# Substitutions in a nanobody against an anti-sigma F factor antagonist

The target, an anti-sigma F factor antagonist from Eubacteriales: MQLKFNVEDGCLIVEMHGELDHHSAEGVRIKVDNKIEELGVNKLIFDFTGVNFMDSSGIGVIIGRYKKLKDYDGKVAVVNLKPQIKKIFELSGLFKILNEYKTVQEALLSL

The starting nanobody: DVQLVESGGGLVQPGGSLRLSCAASESISSFNLLAWYRQGPGEQRELVAVIVVLGITNYADSVKGRFTISRDNAKNMVYLLMSNLRPEDTAVYYCNRNIYGPWGQGTQVTVSS

Backbone model:
């Protein structure tokens, strides 16, 4: 799993490339948490453009960041979900607490 | 490898109730997702109910209002309370902590008069 970080309009954008699973989840968690602390942001966008596979460990990463940012009145969005990944979010009920947008730009306008 | 063992199935009349149990071989408190699936005769396996970390639950439309998923972390158990059962609920029911398997043997639920 490779991560690219960008900051735009006070939002941390996490571009992900690879599989979001039990092998990668801890590393993603640590790097994202360090970046949140470094920048002091409370808005987070996960960009799934490079993600073709996610398991339940990936759900844990997303929900864990939601819980973390909730304490700071923050928000978490997901963007660029491929159909198989979007189905996981739909079936698990994650859209009850997360915002989905088609693109990073839509997320930036709405958070 | 975590083992999940389903039990509590049986024969029940339409309108009846059953509670299915799923016993885990290790602590479930750290599991991000726990779900019940079912597979009827000649059918594909389908998601029935899911509970994720933070207690968010979701259900297939066919079972909303009739089935309830819950977890007991102290007992390492996941439950599916099924009420107002219908013949179309007849299936083998599977408990899973992952989206893709592996699958246990399941527990048979048969709803017939």
């Amino acid at each position: 799993m490779q991560l690219k970080f960008n900051v735009e309009d006070g939002c941390l954008i996490v571009e992900m490339h690879g599989e979001l699973d039990h092998h990668s989840a801890e590393g993603v968690r640590i790097k994202v948490d360090n970046k949140i602390e470094e920048l002091g942001v409370n808005k987070l966008i996960f960009d799934f453009t490079g993600v073709n596979f996610m398991d339940s460990s990936g759900i844990g990463v997303i929900i864990g960041r939601y819980k973390k940012l909730k304490d700071y009145d923050g928000k978490v969005a997901v963007v660029n979900l491929k159909p198989q990944i979007k189905k996981i979010f739909e079936l698990s009920g994650l859209f009850k607490i997360l915002n989905e947008y088609k693109t990073v730009q839509e997320a930036l306008l709405s958070l | 490898d975590v083992q999940l063992v389903e039990s509590g199935g049986g024969l029940v009349q339409p309108g009846g109730s059953l509670r299915l149990s799923c016993a885990a071989s290790e602590s479930i408190s750290s599991f991000n997702l726990l779900a019940w699936y079912r597979q009827g005769p000649g059918e594909q396996r389908e998601l029935v109910a899911v509970i994720v970390v933070l207690g968010i639950t979701n259900y297939a439309d066919s079972v909303k209002g009739r089935f309830t998923i819950s977890r007991d972390n102290a007992k390492n158990m996941v439950y599916l309370l099924m009420s107002n059962l219908r013949p179309e609920d007849t299936a083998v029911y599977y408990c899973n902590r992952n989206i893709y398997g592996p699958w246990g043997q399941g527990t048979q639920v048969t709803v017939s008069s």

The site was mostly helical. Target residues Ile59, Ile63, Ile88, Leu91, Leu94 and Ile97 supplied hydrophobic surface, while a loop containing Phe53, Met54 and Asp55 led into a helix at Ser56. The nanobody's three binding loops shared this site: CDR1 sat at Ser56 and Gly60, CDR2 covered the regions around Ile63 and Gly93, and CDR3 met the Phe53 loop.

Residues are numbered sequentially along each chain, without an antibody numbering scheme. All structures and rankings here came from computation, and none reflects a measured affinity. Each trial was made on the current lead, initially the starting nanobody, and compared with it.

## Trial 1: asparagine 58 to aspartate, asparagine 98 to glycine

Changing asparagine 58 to aspartate and asparagine 98 to glycine made the design rank far worse. In CDR2, Asn58 had hydrogen-bonded to the target backbone at Glu90 and Leu91, whereas Asn98 in CDR3 only grazed target Ser56. The variant could not be placed reliably, and the pairing obscured each substitution's share.

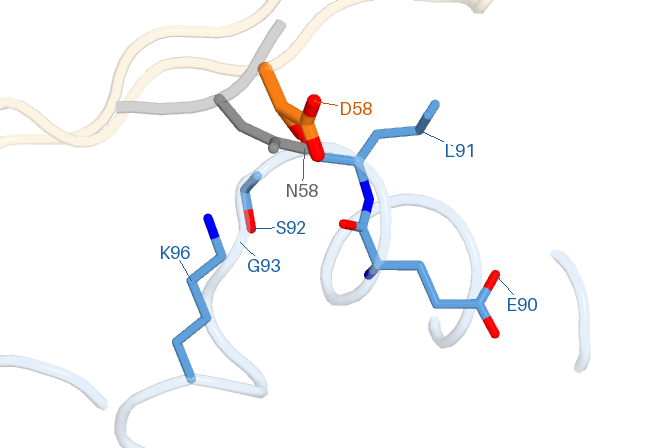
Asparagine 58 to aspartate near target Glu90 and Leu91, with the old side chain gray, the new one orange and target residues blue. These views use one predicted model apiece and draw its polar contacts as dashes; the text goes by what most predictions agree on, which may be fewer bonds.

## Trial 2: asparagine 98 to lysine

Substituting asparagine 98 to lysine ranked far worse. A residue that hardly met the target became long and positively charged, and no dependable binding arrangement emerged. The faint original contact with target Ser56 does not explain so large a drop.

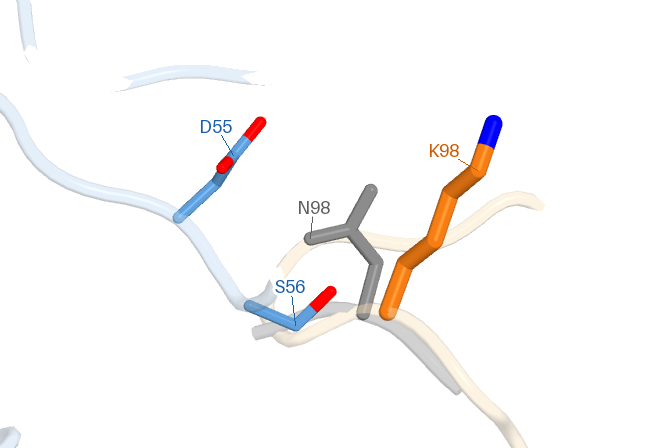
Asparagine 98 to lysine beside target Asp55 and Ser56.

## Trial 3: leucine 33 to isoleucine, asparagine 58 to proline

With leucine 33 to isoleucine and asparagine 58 to proline, the design ranked far worse, and its placement was uncertain. Leu33 in CDR1 had merely brushed target Ser56 and Ile59. Proline cannot reproduce the hydrogen bonds of Asn58, which makes it a plausible cause, though neither substitution was tested alone.

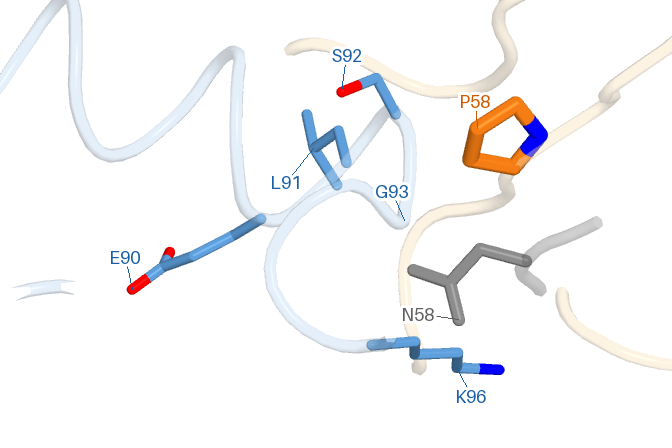
Asparagine 58 to proline near target Glu90, Leu91 and Gly93.

## Trial 4: valine 52 to proline

The substitution of valine 52 to proline ranked far worse. Val52 in CDR2 had rested against target Ile63, and the variant yielded no trustworthy complex. Proline restricts the backbone and removes its amide hydrogen, so it may have distorted the loop here.

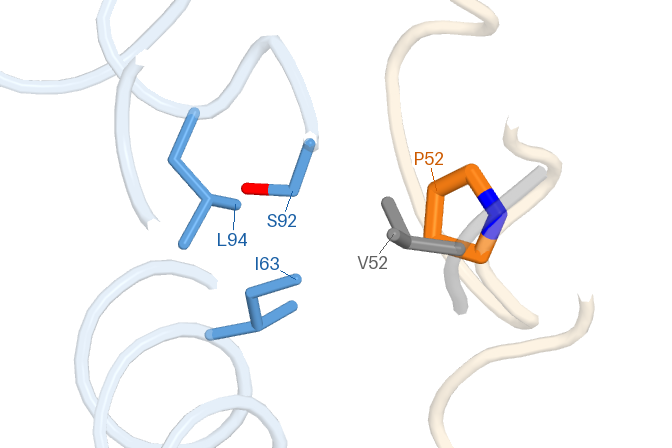
Valine 52 to proline, overlaid on the earlier design's pose, near target Ile63, Ser92 and Leu94.

## Trial 5: asparagine 58 to aspartate

On its own, asparagine 58 to aspartate ranked far worse and left the docking unresolved, so it could account for the first trial's result. Aspartate has nearly the shape of asparagine but lacks its hydrogen-donating amide. It probably presented a negative charge to the backbone carbonyls of target Glu90 and Leu91, where a donor was needed.

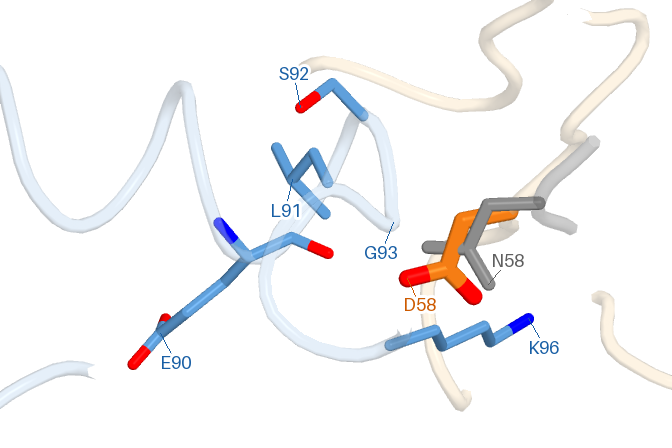
Asparagine 58 to aspartate near target Glu90, Leu91 and Lys96.

## Trial 6: tyrosine 100 to alanine

The design ranked worse after changing tyrosine 100 to alanine. In CDR3, Tyr100 had lain against target Phe53 and Asp55 and hydrogen-bonded to the backbone of Met54. Alanine kept no consistent contact, and neighbouring Ile99 lost touch with target Asp55, suggesting that the ring also helped position the loop.

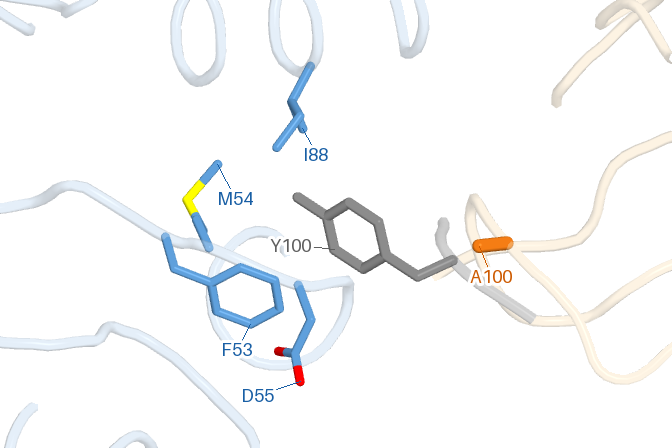
Tyrosine 100 to alanine beside target Phe53, Met54 and Asp55.

## Trial 7: asparagine 32 to serine, threonine 57 to glutamate

Together, asparagine 32 to serine and threonine 57 to glutamate ranked worse. Asn32 in CDR1 had touched target Gly60 and hydrogen-bonded to the backbone of Ser56, while the backbone of Thr57 in CDR2 bonded to target Lys96. Serine may have been too short, but two substitutions and an uncertain pose left the cause open.

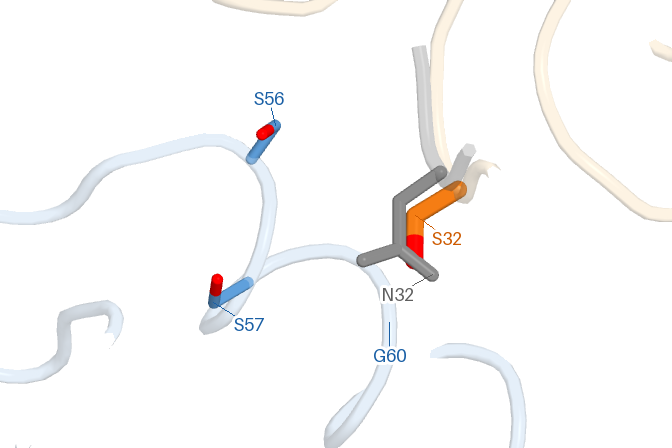
Asparagine 32 to serine near target Ser56, Ser57 and Gly60.

## Trial 8: asparagine 58 to leucine

Changing asparagine 58 to leucine gave a design that ranked far worse, with no convincing fit to the target. Leucine is similar in size and uncharged, but its side chain cannot hydrogen-bond. This suggested that aspartate's problem went beyond charge to the lost bonds with the target backbone.

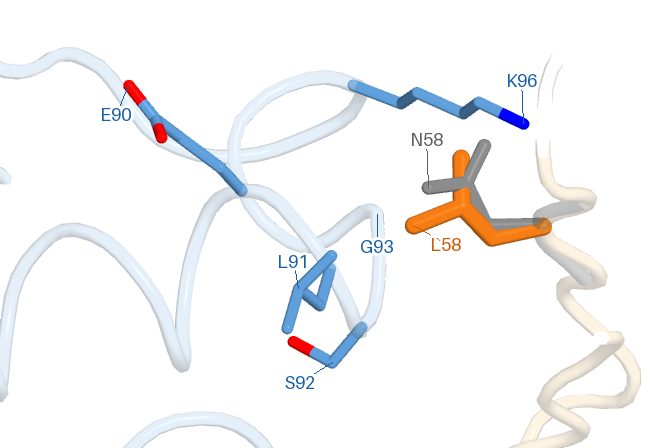
Asparagine 58 to leucine, overlaid on the earlier design's pose, near target Glu90 and Leu91.

## Trial 9: tyrosine 100 to asparagine

The variant carrying tyrosine 100 to asparagine ranked worse and could not be positioned with confidence. Asparagine can form hydrogen bonds, but it probably lacked the reach and broad surface that tyrosine had offered to target Phe53, Met54 and Asp55.

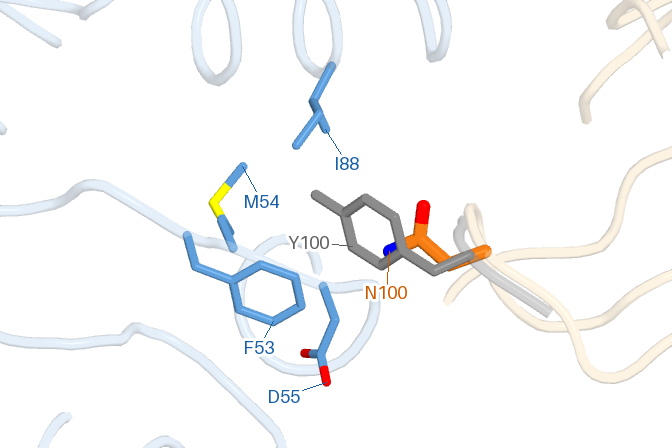
Tyrosine 100 to asparagine beside target Phe53, Met54 and Asp55.

## Trial 10: valine 50 to isoleucine, valine 52 to isoleucine

Combining valine 50 to isoleucine with valine 52 to isoleucine ranked better, and both entered the current lead. Ile50 stayed against target Ser92, while Ile52 kept target Ile63 and also reached Ser92 and Leu94. The binder's Leu33 settled against target Ser56. One extra carbon on each CDR2 side chain probably filled the interface more snugly, although the credit belongs to the pair.

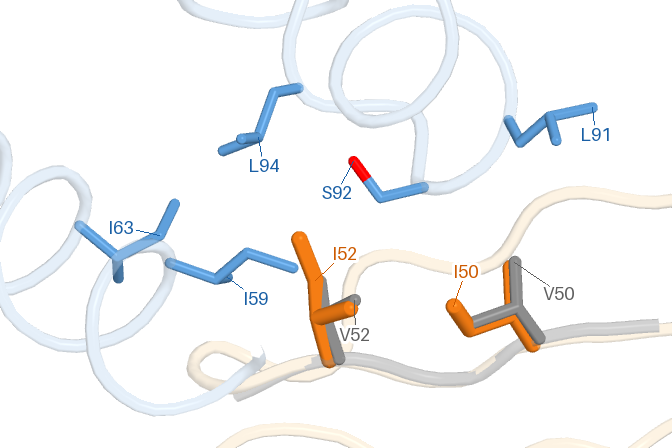
Valines 50 and 52 to isoleucine among target Ile59, Ile63, Leu91, Ser92 and Leu94.

## Trial 11: isoleucine 52 to valine, asparagine 58 to aspartate

Pairing isoleucine 52 to valine with asparagine 58 to aspartate ranked far worse, and the modelled complex was unreliable. Valine presumably gave up the new reach to target Ser92 and Leu94, but aspartate alone had already caused a large drop in the starting design.

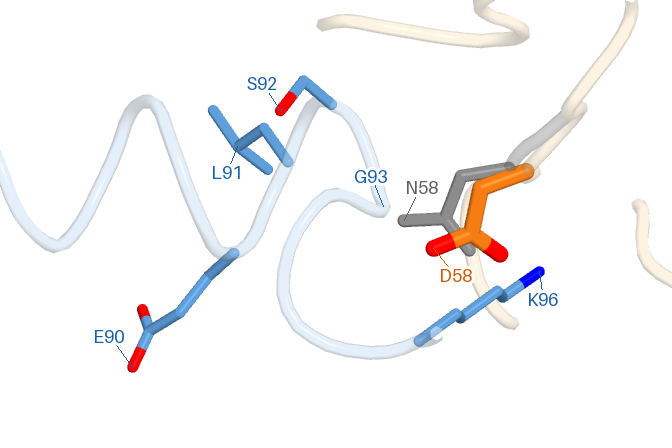
Asparagine 58 to aspartate, overlaid on the earlier design's pose, near target Glu90 and Leu91.

## Trial 12: asparagine 58 to glutamate

With asparagine 58 to glutamate, the nanobody ranked far worse and had no well-defined position on the target. Glutamate reaches farther than aspartate but likewise lacks a donor, consistent with a need for hydrogen bonds to the backbone of target Glu90 and Leu91.

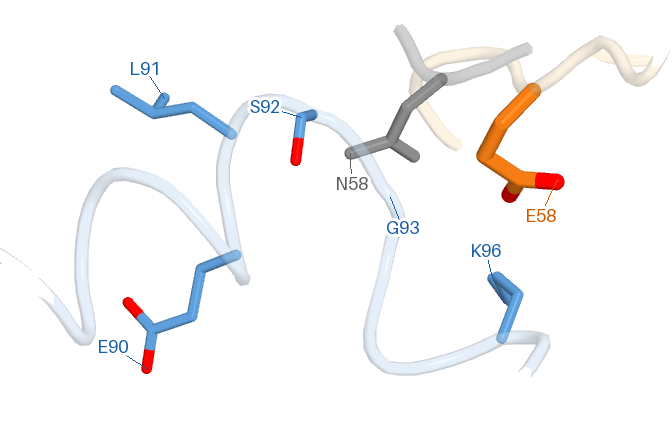
Asparagine 58 to glutamate near target Glu90, Leu91 and Gly93.

## Trial 13: leucine 33 to tyrosine, isoleucine 99 to tryptophan

The substitutions leucine 33 to tyrosine and isoleucine 99 to tryptophan together ranked worse. Tyr33 kept target Ser56 and added Ile59. Trp99 retained target Asp55 and Ile88, spread onto Met54, Ser56 and Ile59, and hydrogen-bonded to the Met54 backbone. The binder's Asn32, Ile50 and Asn98 gained contacts too.

However, the binder's Tyr100 lost its own bond to that backbone. Tryptophan may have competed with it, though neither substitution was isolated. More contact did not mean a better ranking.

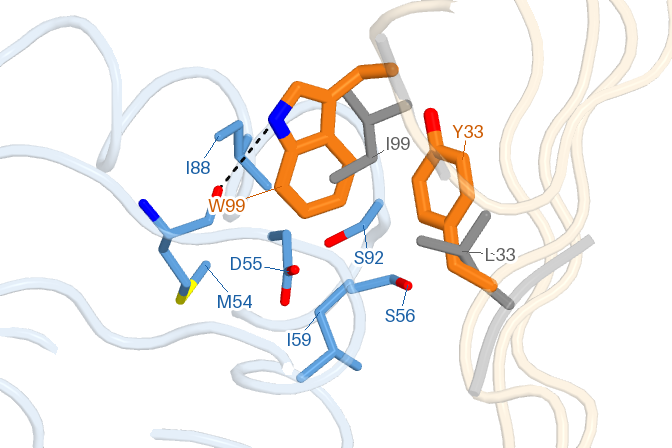
Isoleucine 99 to tryptophan and leucine 33 to tyrosine near target Met54, Ser56, Ile59 and Ile88.

## Trial 14: valine 53 to proline

Changing valine 53 to proline ranked better, and this design became the current lead. Both side chains leaned on target Ile63, so the contacts do not explain the gain. Proline may have steadied a useful CDR2 shape here, in contrast to its effect one position earlier.

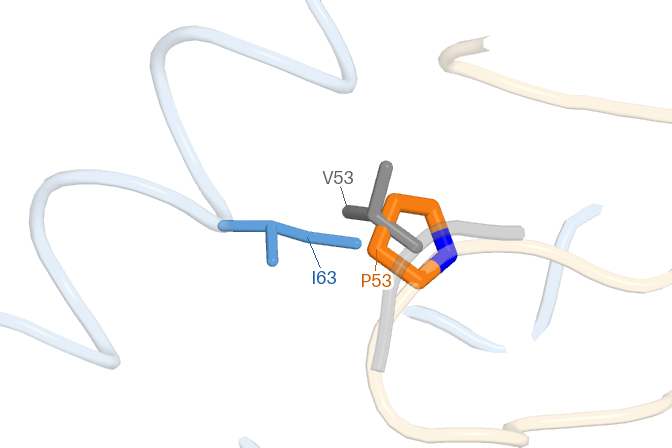
Valine 53 to proline beside target Ile63.

## Trial 15: asparagine 98 to glutamate

The design with asparagine 98 to glutamate ranked far better and took over as the current lead. Where asparagine had only skimmed target Ser56, Glu98 pressed against Asp55 and Ser56 and hydrogen-bonded to both the side chain and the backbone of that serine.

A carboxylate suits the start of a helix, where backbone amides often lack partners. These bonds apparently outweighed repulsion from nearby Asp55. Reasoning from that target charge alone would have favored lysine, which had ranked far worse and whose side chain cannot accept such bonds.

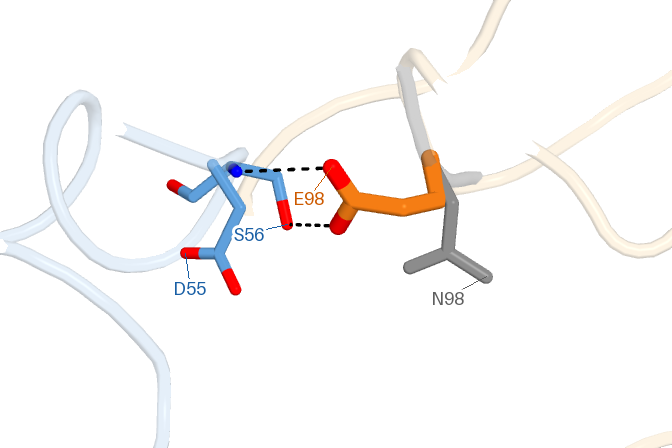
Asparagine 98 to glutamate beside target Asp55 and Ser56.

## Trial 16: tyrosine 100 to isoleucine

Substituting tyrosine 100 to isoleucine ranked worse. Like alanine, isoleucine held none of tyrosine's contacts with target Phe53, Met54 and Asp55, and the binder's Ile99 again parted from Asp55. Hydrophobic bulk alone seemed unable to replace a long aromatic side chain with a polar tip.

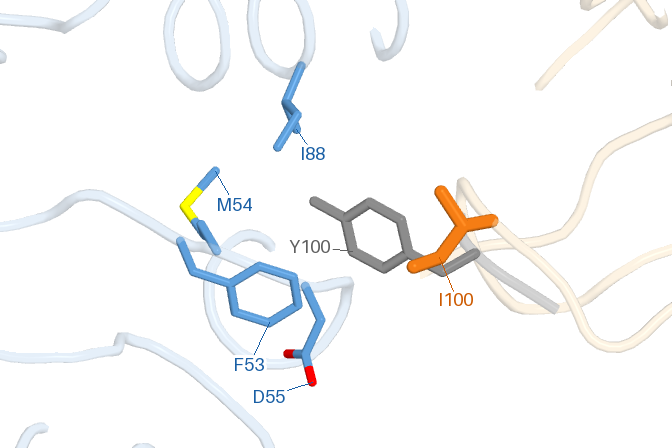
Tyrosine 100 to isoleucine beside target Phe53, Met54 and Asp55.

## Trial 17: leucine 54 to arginine

After changing leucine 54 to arginine, the design ranked far worse, with no credible docking. Leu54 in CDR2 had nestled against target Ile63, Tyr66 and Lys67. Arginine probably disrupted that hydrophobic packing and brought a positive charge close to the lysine.

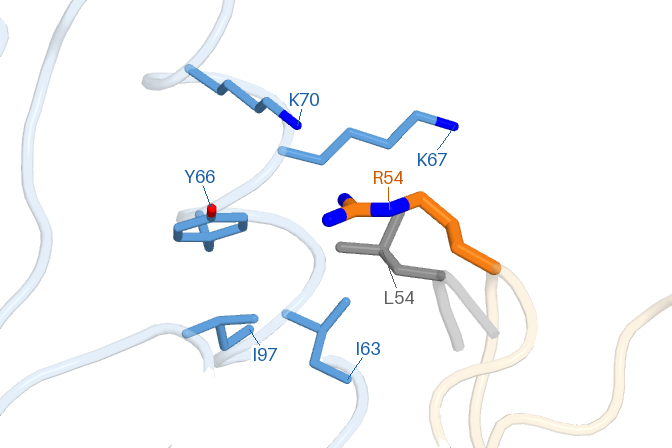
Leucine 54 to arginine, overlaid on the earlier design's pose, near target Ile63, Tyr66 and Lys67.

## The resulting design

The best design came from trial 15 and ranked far better than the start, with a confidently predicted interface. It carried valines 50 and 52 to isoleucine, valine 53 to proline and asparagine 98 to glutamate.

Its sequence: DVQLVESGGGLVQPGGSLRLSCAASESISSFNLLAWYRQGPGEQRELVAIIIPLGITNYADSVKGRFTISRDNAKNMVYLLMSNLRPEDTAVYYCNREIYGPWGQGTQVTVSS

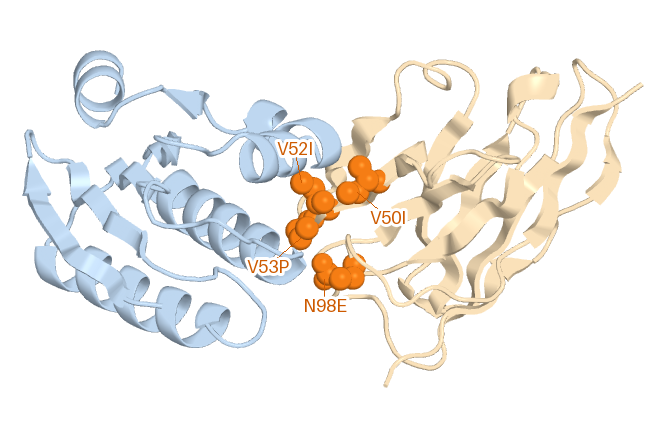
The whole final complex, with the target pale blue, the binder pale orange and side chains that differ from the start as orange spheres.

## What this target wants from a binder

The predictions favored a snug, hydrophobic CDR2: Ile50 and Ile52 together covering target Ile59, Ile63, Ser92 and Leu94, Pro53 against Ile63, and Leu54 reaching Tyr66 and Lys67. They also favored polar groups matched to the target's backbone. These were the amide of Asn58 at target Glu90 and Leu91, the carboxylate of Glu98 at target Ser56, and Tyr100 bonding to target Met54 while resting on Phe53 and Asp55.

On the binder, the predictions argued against acidic or nonpolar replacements at 58, smaller nonaromatic residues at 100, proline at 52, arginine at 54 and lysine at 98. Serine 32 with glutamate 57, and tyrosine 33 with tryptophan 99, were disfavored as pairs. Overall, modest gains in packing and well-placed hydrogen bonds ranked better than sheer bulk.